Mutating an antibody Fv against a DUF4219 domain protein

The surface this Fv covers is on a DUF4219 domain-containing protein from Ophiobolus disseminans. It takes in two helical stretches and their neighbouring loops, with a mix of aromatic, aliphatic and charged side chains. All structures and binding changes here are computed predictions, and none has been measured in the lab.

Target: MASSSALDDQVVSRASVILENQSDWKLWYSMKKQFATVKGVWEYCDPSTTKQPPTVDDEPLDTDSEGKWRKWEIKTNAQRSTLKAIGEVNLEIMRTVARSKLHLIADLLWRC

Starting Fv: VH: DVQLQESGPGLVKPSQSLSLTCTVTGYSITDVIGFNWIRQFPGNKLEWMGYIYFEGNTNYNPSLKSRISITRDTSKNQFFLQLNSVTTEDTATYYCAIITFDGFYWGQGTLVTVSA VL: DIVLTQSPTIMSVSPGEKVTLTCSASSSVNSYGFYWYQQKPGSSPKVWIYSASELESGVPARFSGSGSGTSYSLTISSMEAEDAASYFCLQRSNWPMTFGGGTKLELK

Co-folded model of the target and the binder:
Amino acid sequence: MASSSALDDQVVSRASVILENQSDWKLWYSMKKQFATVKGVWEYCDPSTTKQPPTVDDEPLDTDSEGKWRKWEIKTNAQRSTLKAIGEVNLEIMRTVARSKLHLIADLLWRC
Amino acid sequence: DVQLQESGPGLVKPSQSLSLTCTVTGYSITDVIGFNWIRQFPGNKLEWMGYIYFEGNTNYNPSLKSRISITRDTSKNQFFLQLNSVTTEDTATYYCAIITFDGFYWGQGTLVTVSA
Amino acid sequence: DIVLTQSPTIMSVSPGEKVTLTCSASSSVNSYGFYWYQQKPGSSPKVWIYSASELESGVPARFSGSGSGTSYSLTISSMEAEDAASYFCLQRSNWPMTFGGGTKLELK
């Protein structure tokens, strides 16, 4: 069984990788694709697709049924969860790429 | 230094296919983030045609989708454009361009005239 | 598709004058994916300003970029002869990426 220290070192090393040069970018890309896939939002980040992020539906009227309000809440919560996950991927990208290099990868991953 | 050179026929007849090669020197195309074809019409308008990613996936301008194909040969360090069923409206200067972690690089451009 | 409209199409400017080139988008674009290109006759376009306001390496400090949403500009604080060129805006925040029609900047 690996020691807690060995696992911590491996985790810290992965979490602290900042993309600054050519030798790291394919590994970085693979890790970000995996991160977005685990979040269930790679389809919005994938540079080879045109899929748009979801939009939040308009609120029902005060006079609409309780059932219509409940369906709207369920759908809206799912849409907001998806938008939150997209934002988390975007923040992870911004956090892990040197500022001087962000513009070079915008086409590939900025769709999030 | 990184250089890109477009090559191919300068004259193509209507209804035929336009085929261009981009030869990259000074950089391995296996390390390129993305490969683009861009064209510039008479009158200076620029149009992005499409790209191919390092993984081999492609994405094409919808205006060209049924006519365009972008491919590569990593052993020759080249990537290619094929545009089918050309008309005189496809007369333009064609540029290849790559995105690398060191910057953007464009070729010199090659004029292709579509004429009977 | 996002339509980028540049005006004016041609601008003639005396040495030392301030120049402002504009680019309007048909709908909002992310400034991070907004670029200016410079092109001289016989040459390919070159990235001049990226992320709306960041100067590419080797670009003189007299150039600046600004804007967001649907309105962007490129400014030259004092026109030099070497600045005569065509300038194109590009957006690549919304697929497909699109160019503006360009402004030809001439020295008077």

Binder residues carry H: for the heavy chain or L: for the light chain, and target residues have no prefix. Numbering is sequential along each chain, with no antibody scheme applied.

At the start, CDR-H1 and CDR-H3 meet the target around Q22 and W25, and CDR-H2 spans Y29, K33 and the P47 loop. The light chain lies along the stretch from L102 to W110. Each design is made from the running best and compared with it.

Under the H:F54L variant, interaction with the target is predicted to be about the same. The phenylalanine in CDR-H2 lies across W25, K26 and Y29, while the smaller leucine reaches only W25, and H:I33 loses L108. That lost coverage costs surprisingly little, but the starting design remains the running best.

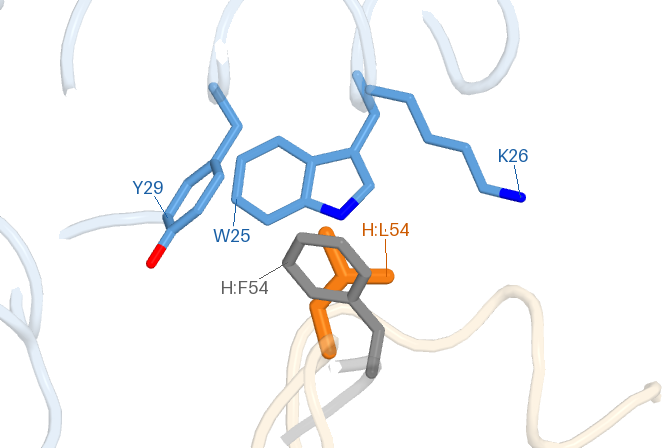
H:F54L beside W25, K26 and Y29, with the old side chain gray, the new one orange and target residues blue. These views use one predicted model apiece and draw its polar contacts as dashes; some don't hold up in repeat predictions, and the text doesn't count them.

H:F54W is predicted, relative to the running best, to be neutral for binding. Tryptophan covers the same W25, K26 and Y29, so the larger ring fits without finding a new partner. Phenylalanine stays.

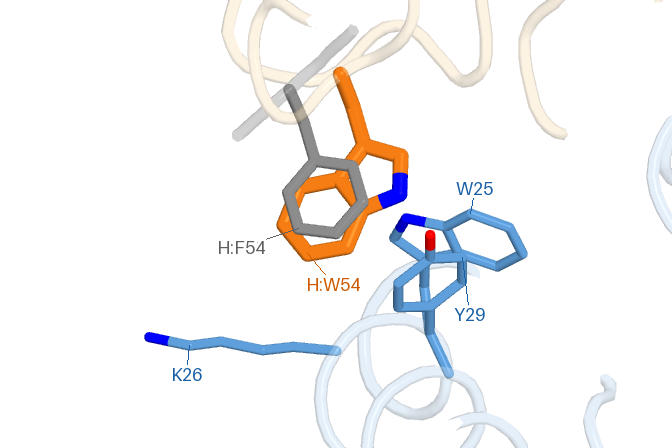
H:F54W with target residues W25, K26 and Y29.

By prediction, H:Y53L/F54L/F101N leaves the binder holding the target far less tightly, and no reliable pose emerges. It removes the rings that meet P47, S48 and L108, the W25 helix, and the patch between L19 and K101. Polar asparagine may be a poor substitute against that patch, though the three mutations cannot be separated. The design is dropped.

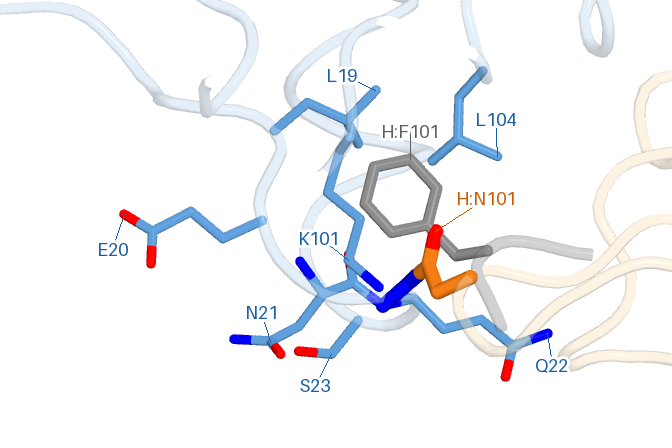
H:F101N with L19, E20, N21, Q22 and K101 of the target.

With H:D31T/E55Y and L:Y50W together, the predicted interaction is disfavoured, and the pose is too uncertain to read new contacts from. H:D31 and H:E55 form salt bridges with K26 and K33, and framework residue L:Y50 rests against H103. Removing both acids opposite those lysines is a plausible cause, but the bulkier tryptophan could also matter. None is kept.

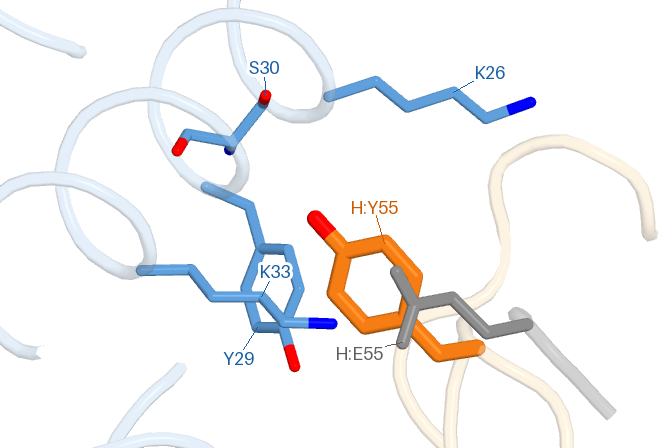
H:E55Y laid onto the earlier design's pose, near K26, Y29 and K33.

H:F101L is expected to be beneficial for binding. In CDR-H3, leucine keeps the ring's contacts with L19, N21, Q22, W25 and K101, giving up E20. Its backbone now hydrogen bonds to Q22 as well as K101, which suggests that the smaller side chain lets the loop seat better. L:Y35 adds a hydrogen bond to H103, while L:Y32 loses W110. This becomes the running best.

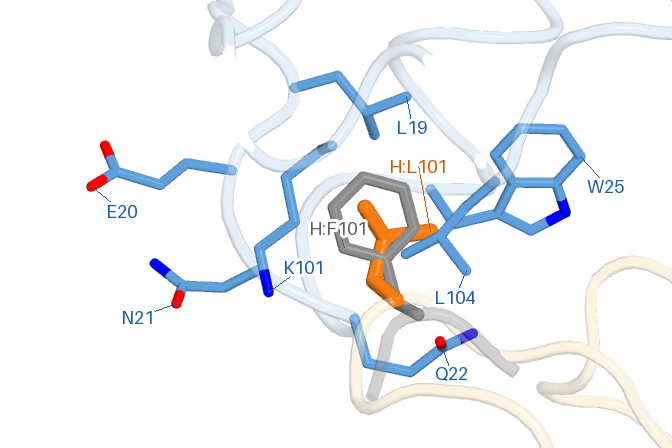
H:F101L among L19, N21, Q22, W25 and K101.

Combining H:F35A/N59S with L:W95F probably tightens binding, according to the prediction. H:35 has no steady contact before or after. Serine at H:59 gives up a hydrogen bond to the P47 backbone and only grazes the target, while L:F95 in CDR-L3 keeps W110 but loses T50. H:Y53 takes over from H:Y51 in bonding to P47, and H:I33 gains L104. Smaller side chains may let their neighbours settle, though no single mutation can be credited. All three carry forward.

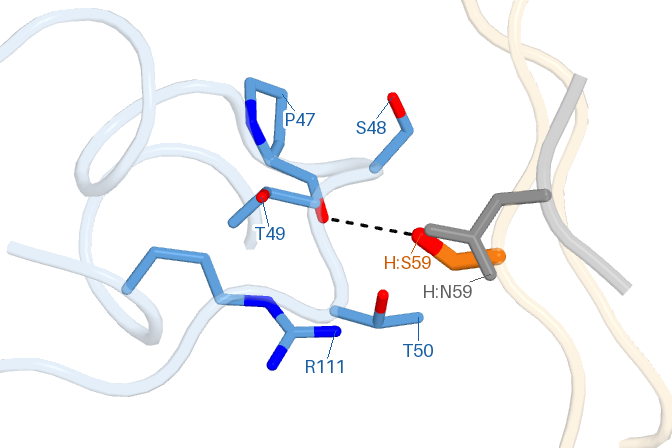
H:N59S near P47, S48, T50 and R111.

Under H:Y27R, the computed interaction is essentially unaffected. The CDR-H1 tyrosine lies against Q22 and hydrogen bonds to it, whereas arginine hardly reaches it. The H:D31 salt bridge and H:Y53's bond to P47 also go, while H:Y51 gains W110. The contacts do not explain why so little changes overall. Tyrosine stays.

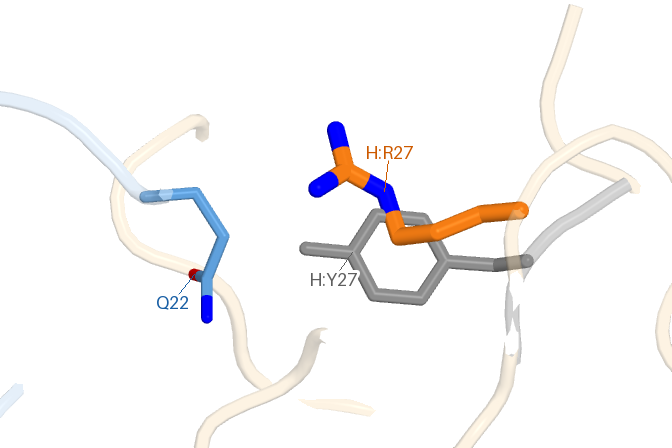
H:Y27R beside target Q22.

H:I33F with L:R92K/F95G is predicted to be strongly detrimental to binding. H:F33 keeps W25 but trades L104 for I105. Lysine at L:92 loses arginine's salt bridge to D107, hydrogen bond to the H103 backbone and contact with A106, and glycine at L:95 leaves W110 without its partner ring. Lysine keeps the charge, so arginine's reach and hydrogen bonding may matter, but the blame cannot be divided. The set is discarded.

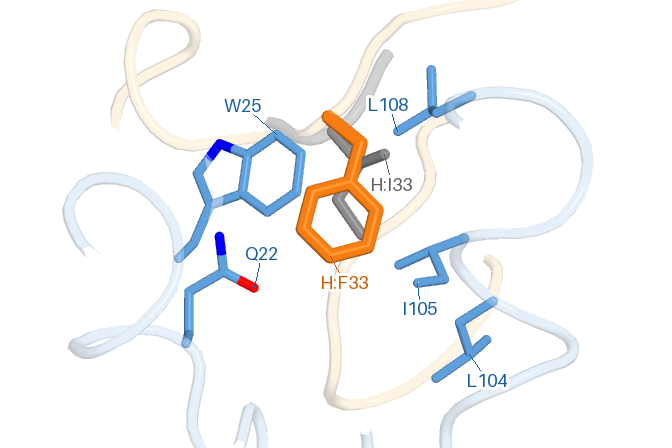
H:I33F with W25, L104, I105 and L108 of the target.

As modelled, H:T100M leaves the binder attached about as tightly. Threonine in CDR-H3 only brushes Q22 and L104, and the longer methionine makes proper contact with Q22. Elsewhere, H:Y51 replaces H:Y53 in bonding to P47 and H:I33 loses L104, so gains and losses may cancel. Threonine is retained.

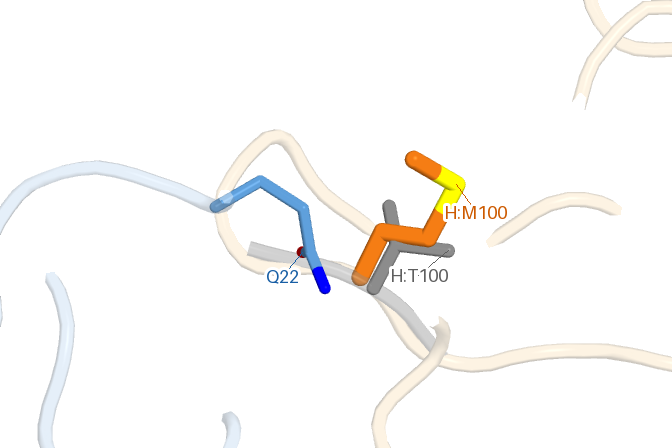
H:T100M next to target Q22.

Under the H:S59L variant, predicted interaction with the target hardly changes. Leucine reaches T50, as does L:F95, but H:N57 loses its hydrogen bond to D46. Extra nonpolar contact at this polar edge seems to be worth little, and serine stays.

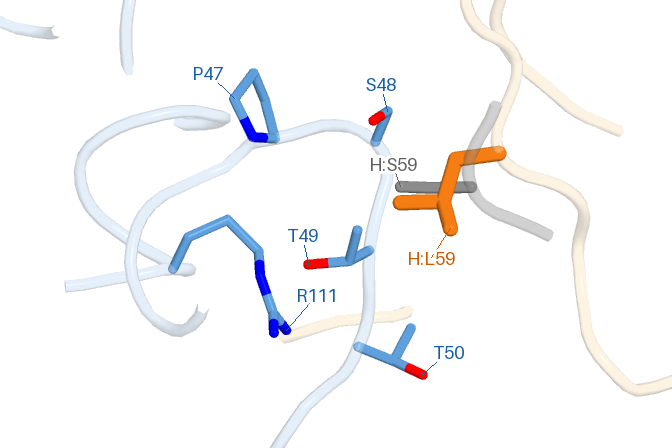
H:S59L near P47, S48, T50 and R111.

H:G34F/Y53F/F104I is expected, relative to the running best, to help binding. In CDR-H1, a glycine with no steady contact becomes a ring against P47 and D107. H:F53 gives up S48 and the hydrogen bond to P47, and lies against W25, Y29 and P47. H:I104 in CDR-H3 keeps L104 but lets go of H103. H:E55 and H:S59 gain hydrogen bonds to Y29 and R111. Better nonpolar filling around P47 is a reasonable reading of the combined result, which becomes the running best.

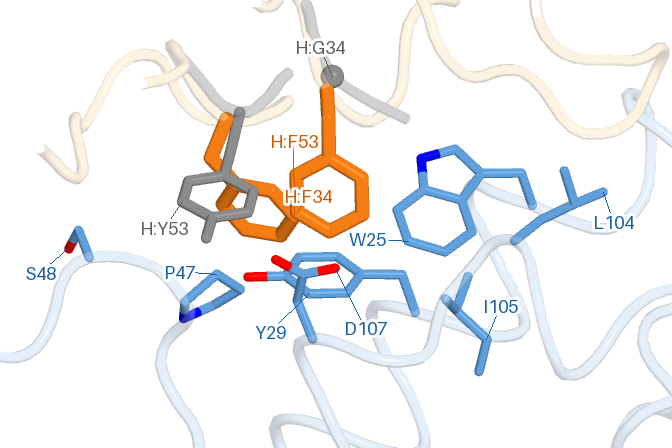
H:G34F/Y53F with W25, Y29, P47 and D107.

H:F54L/E55S/N57L is predicted to leave the binder gripping much less tightly. H:L54 again reaches only W25. Serine at H:55 loses the K33 salt bridge and all contact with Y29, and leucine at H:57 still touches S48 but cannot hydrogen bond to it or to D46. H:L101 also loosens its hold. Since H:F54L alone was neutral earlier, the lost polar contacts are the likelier cause, although the background has changed. The design is set aside.

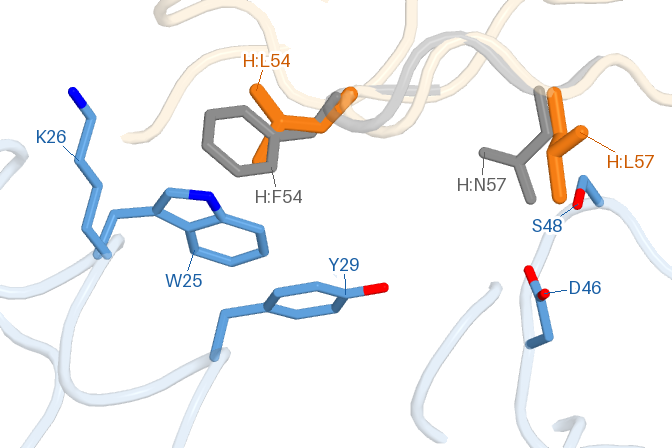
H:F54L/N57L with W25, K26, Y29, D46 and S48.

With L:N94I, the modelled interaction stays about level. Both asparagine and isoleucine at this CDR-L3 position just skim W110, so the change in polarity presumably has little to act on. The running best is unchanged.

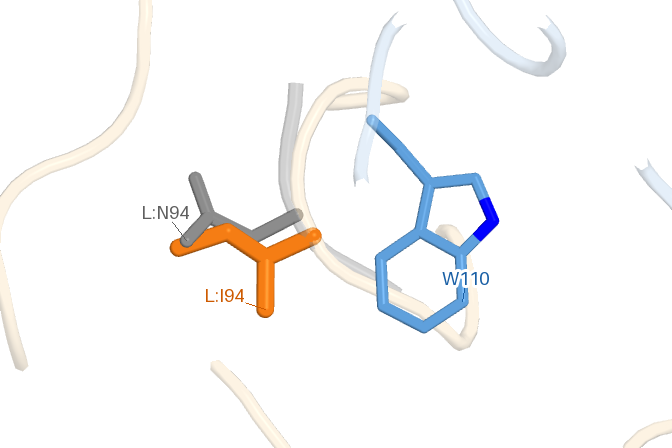
L:N94I beside target W110.

H:L101R/G103A/I104Y is predicted to be very detrimental to binding. Arginine hydrogen bonds to the E20 backbone, but loses L19 and W25 and puts a positive charge close to K101. H:A103, like the glycine, is only marginally in touch with L104. H:Y104 adds hydrogen bonds to H103, and H:D102 gains a salt bridge to K101. Charge repulsion and lost nonpolar contact may outweigh these new bonds, though no mutation is isolated. None carries forward.

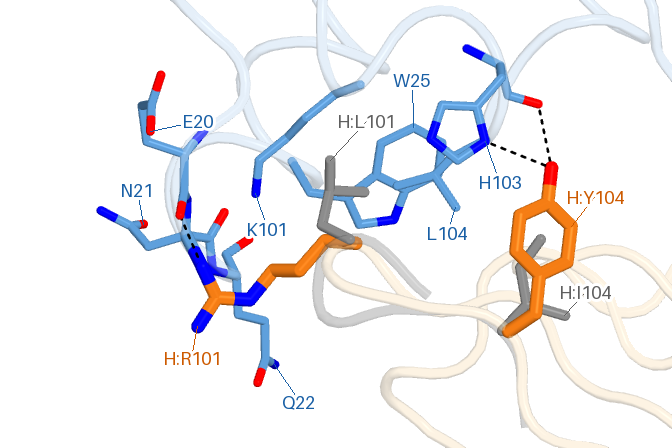
H:L101R/I104Y with E20, W25, K101, H103 and L104.

Going by the prediction, H:Y51F leaves the binder holding on more tightly. Removing this CDR-H2 hydroxyl costs hydrogen bonds to the P47 backbone and D107, yet the ring keeps contact with both residues and adds W110. Framework residue H:W48 also reaches W110 and H:F53 gains L108, while H:S59 loses its bond to R111. Closer nonpolar packing appears to be worth more here than the hydroxyl's bonds. This is the new running best.

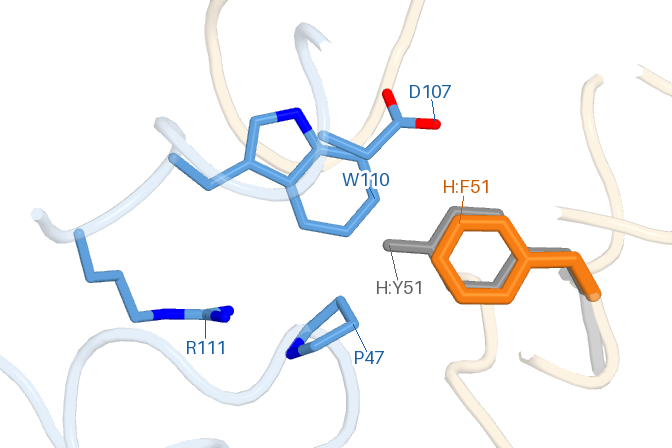
H:Y51F among P47, D107, W110 and R111.

Under H:L101F, which restores the starting residue, the predicted interaction is disfavoured. The ring adds E20 and V97 but loses W25. Both backbone hydrogen bonds remain, so those alone cannot explain leucine's advantage, and its shape may simply fit better. Leucine, preferred in both backgrounds, stays.

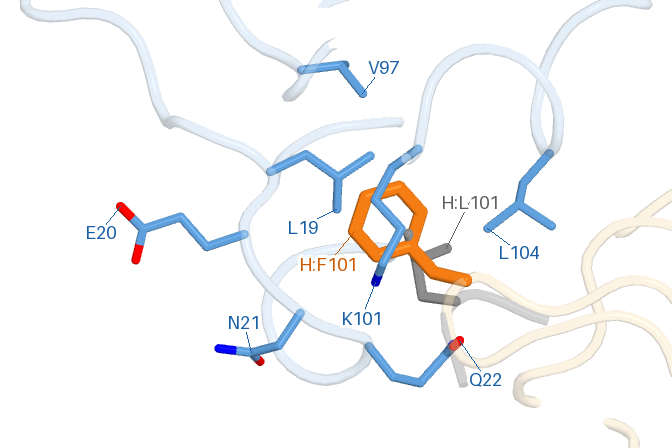
H:L101F among L19, E20, Q22, V97 and K101.

L:F95M is expected to be detrimental to binding compared with the running best. Phenylalanine sits against W110 and R111, whereas methionine only grazes D107 and R111. H:W48 and H:F51 lose W110 too, suggesting that a rigid ring at L:95 supports the whole aromatic cluster. Phenylalanine is kept.

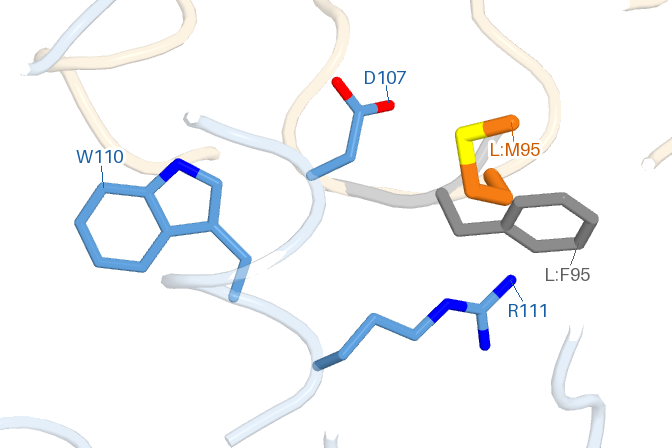
L:F95M with D107, W110 and R111.

H:F53Y probably loosens binding, as computed. The restored tyrosine hydrogen bonds to D46 and touches P47 and S48, but leaves Y29 and L108. H:N57 loses its own bond to D46, and H:S59 its bond to P47. The hydroxyl seems to draw the ring away from its nonpolar partners. This single reversal supports H:Y53F as useful in this background, and phenylalanine stays.

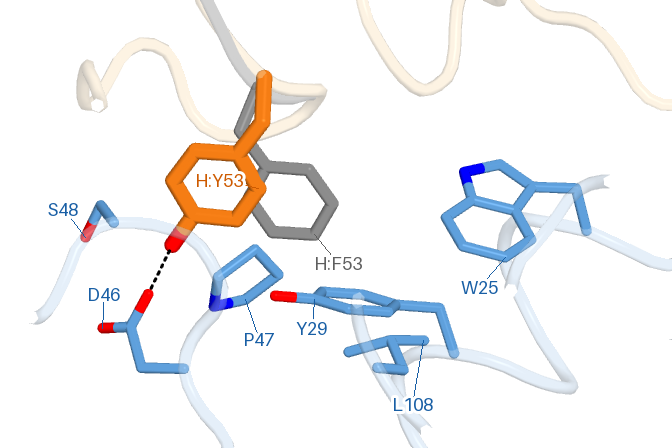
H:F53Y with Y29, D46, P47, S48 and L108.

The best design overall carries H:G34F/F35A/Y51F/Y53F/N59S/F101L/F104I and L:W95F. It is predicted to bind far better than the start, and its modelled interface is confident.

Final Fv: VH: DVQLQESGPGLVKPSQSLSLTCTVTGYSITDVIFANWIRQFPGNKLEWMGFIFFEGNTSYNPSLKSRISITRDTSKNQFFLQLNSVTTEDTATYYCAIITLDGIYWGQGTLVTVSA VL: DIVLTQSPTIMSVSPGEKVTLTCSASSSVNSYGFYWYQQKPGSSPKVWIYSASELESGVPARFSGSGSGTSYSLTISSMEAEDAASYFCLQRSNFPMTFGGGTKLELK

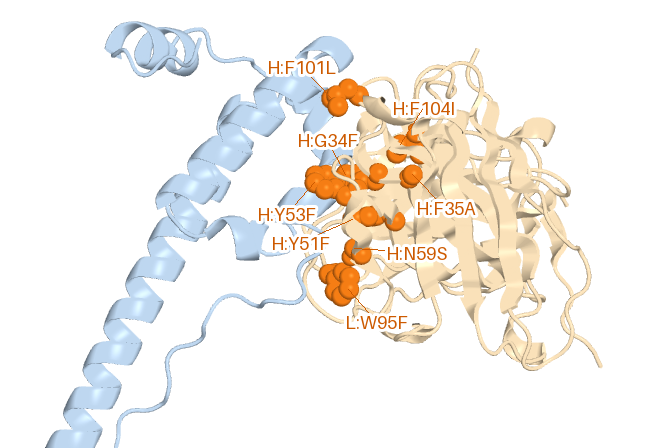
The final complex, with the target pale blue, the binder pale orange and side chains that differ from the start as orange spheres.

For this target, the predictions favor hydrophobic rings around P47, L108 and W110. Phenylalanine is preferred to tyrosine at H:51 and H:53, and to methionine at L:95. H:F34 joins these rings, though it only appears as part of a combination. At H:101, between L19, W25 and K101, leucine is the best residue tried, while H:I33, H:I99 and H:I104 supply aliphatic contact with W25 and L104.

Around that core, the predictions favor keeping the polar partners: acids at H:31 and H:55 for K26 and K33, asparagine at H:57 for D46 and S48, and arginine at L:92 for D107 and the H103 backbone. The evidence for these comes from combined mutations, so it is less certain. H:27, H:54, H:59, H:100 and L:94 tolerate the single substitutions tried, with no predicted gain. The changes to avoid are removing several rings or polar partners at once, placing a positive charge near K101, and adding a hydrogen bond at the expense of nonpolar fit.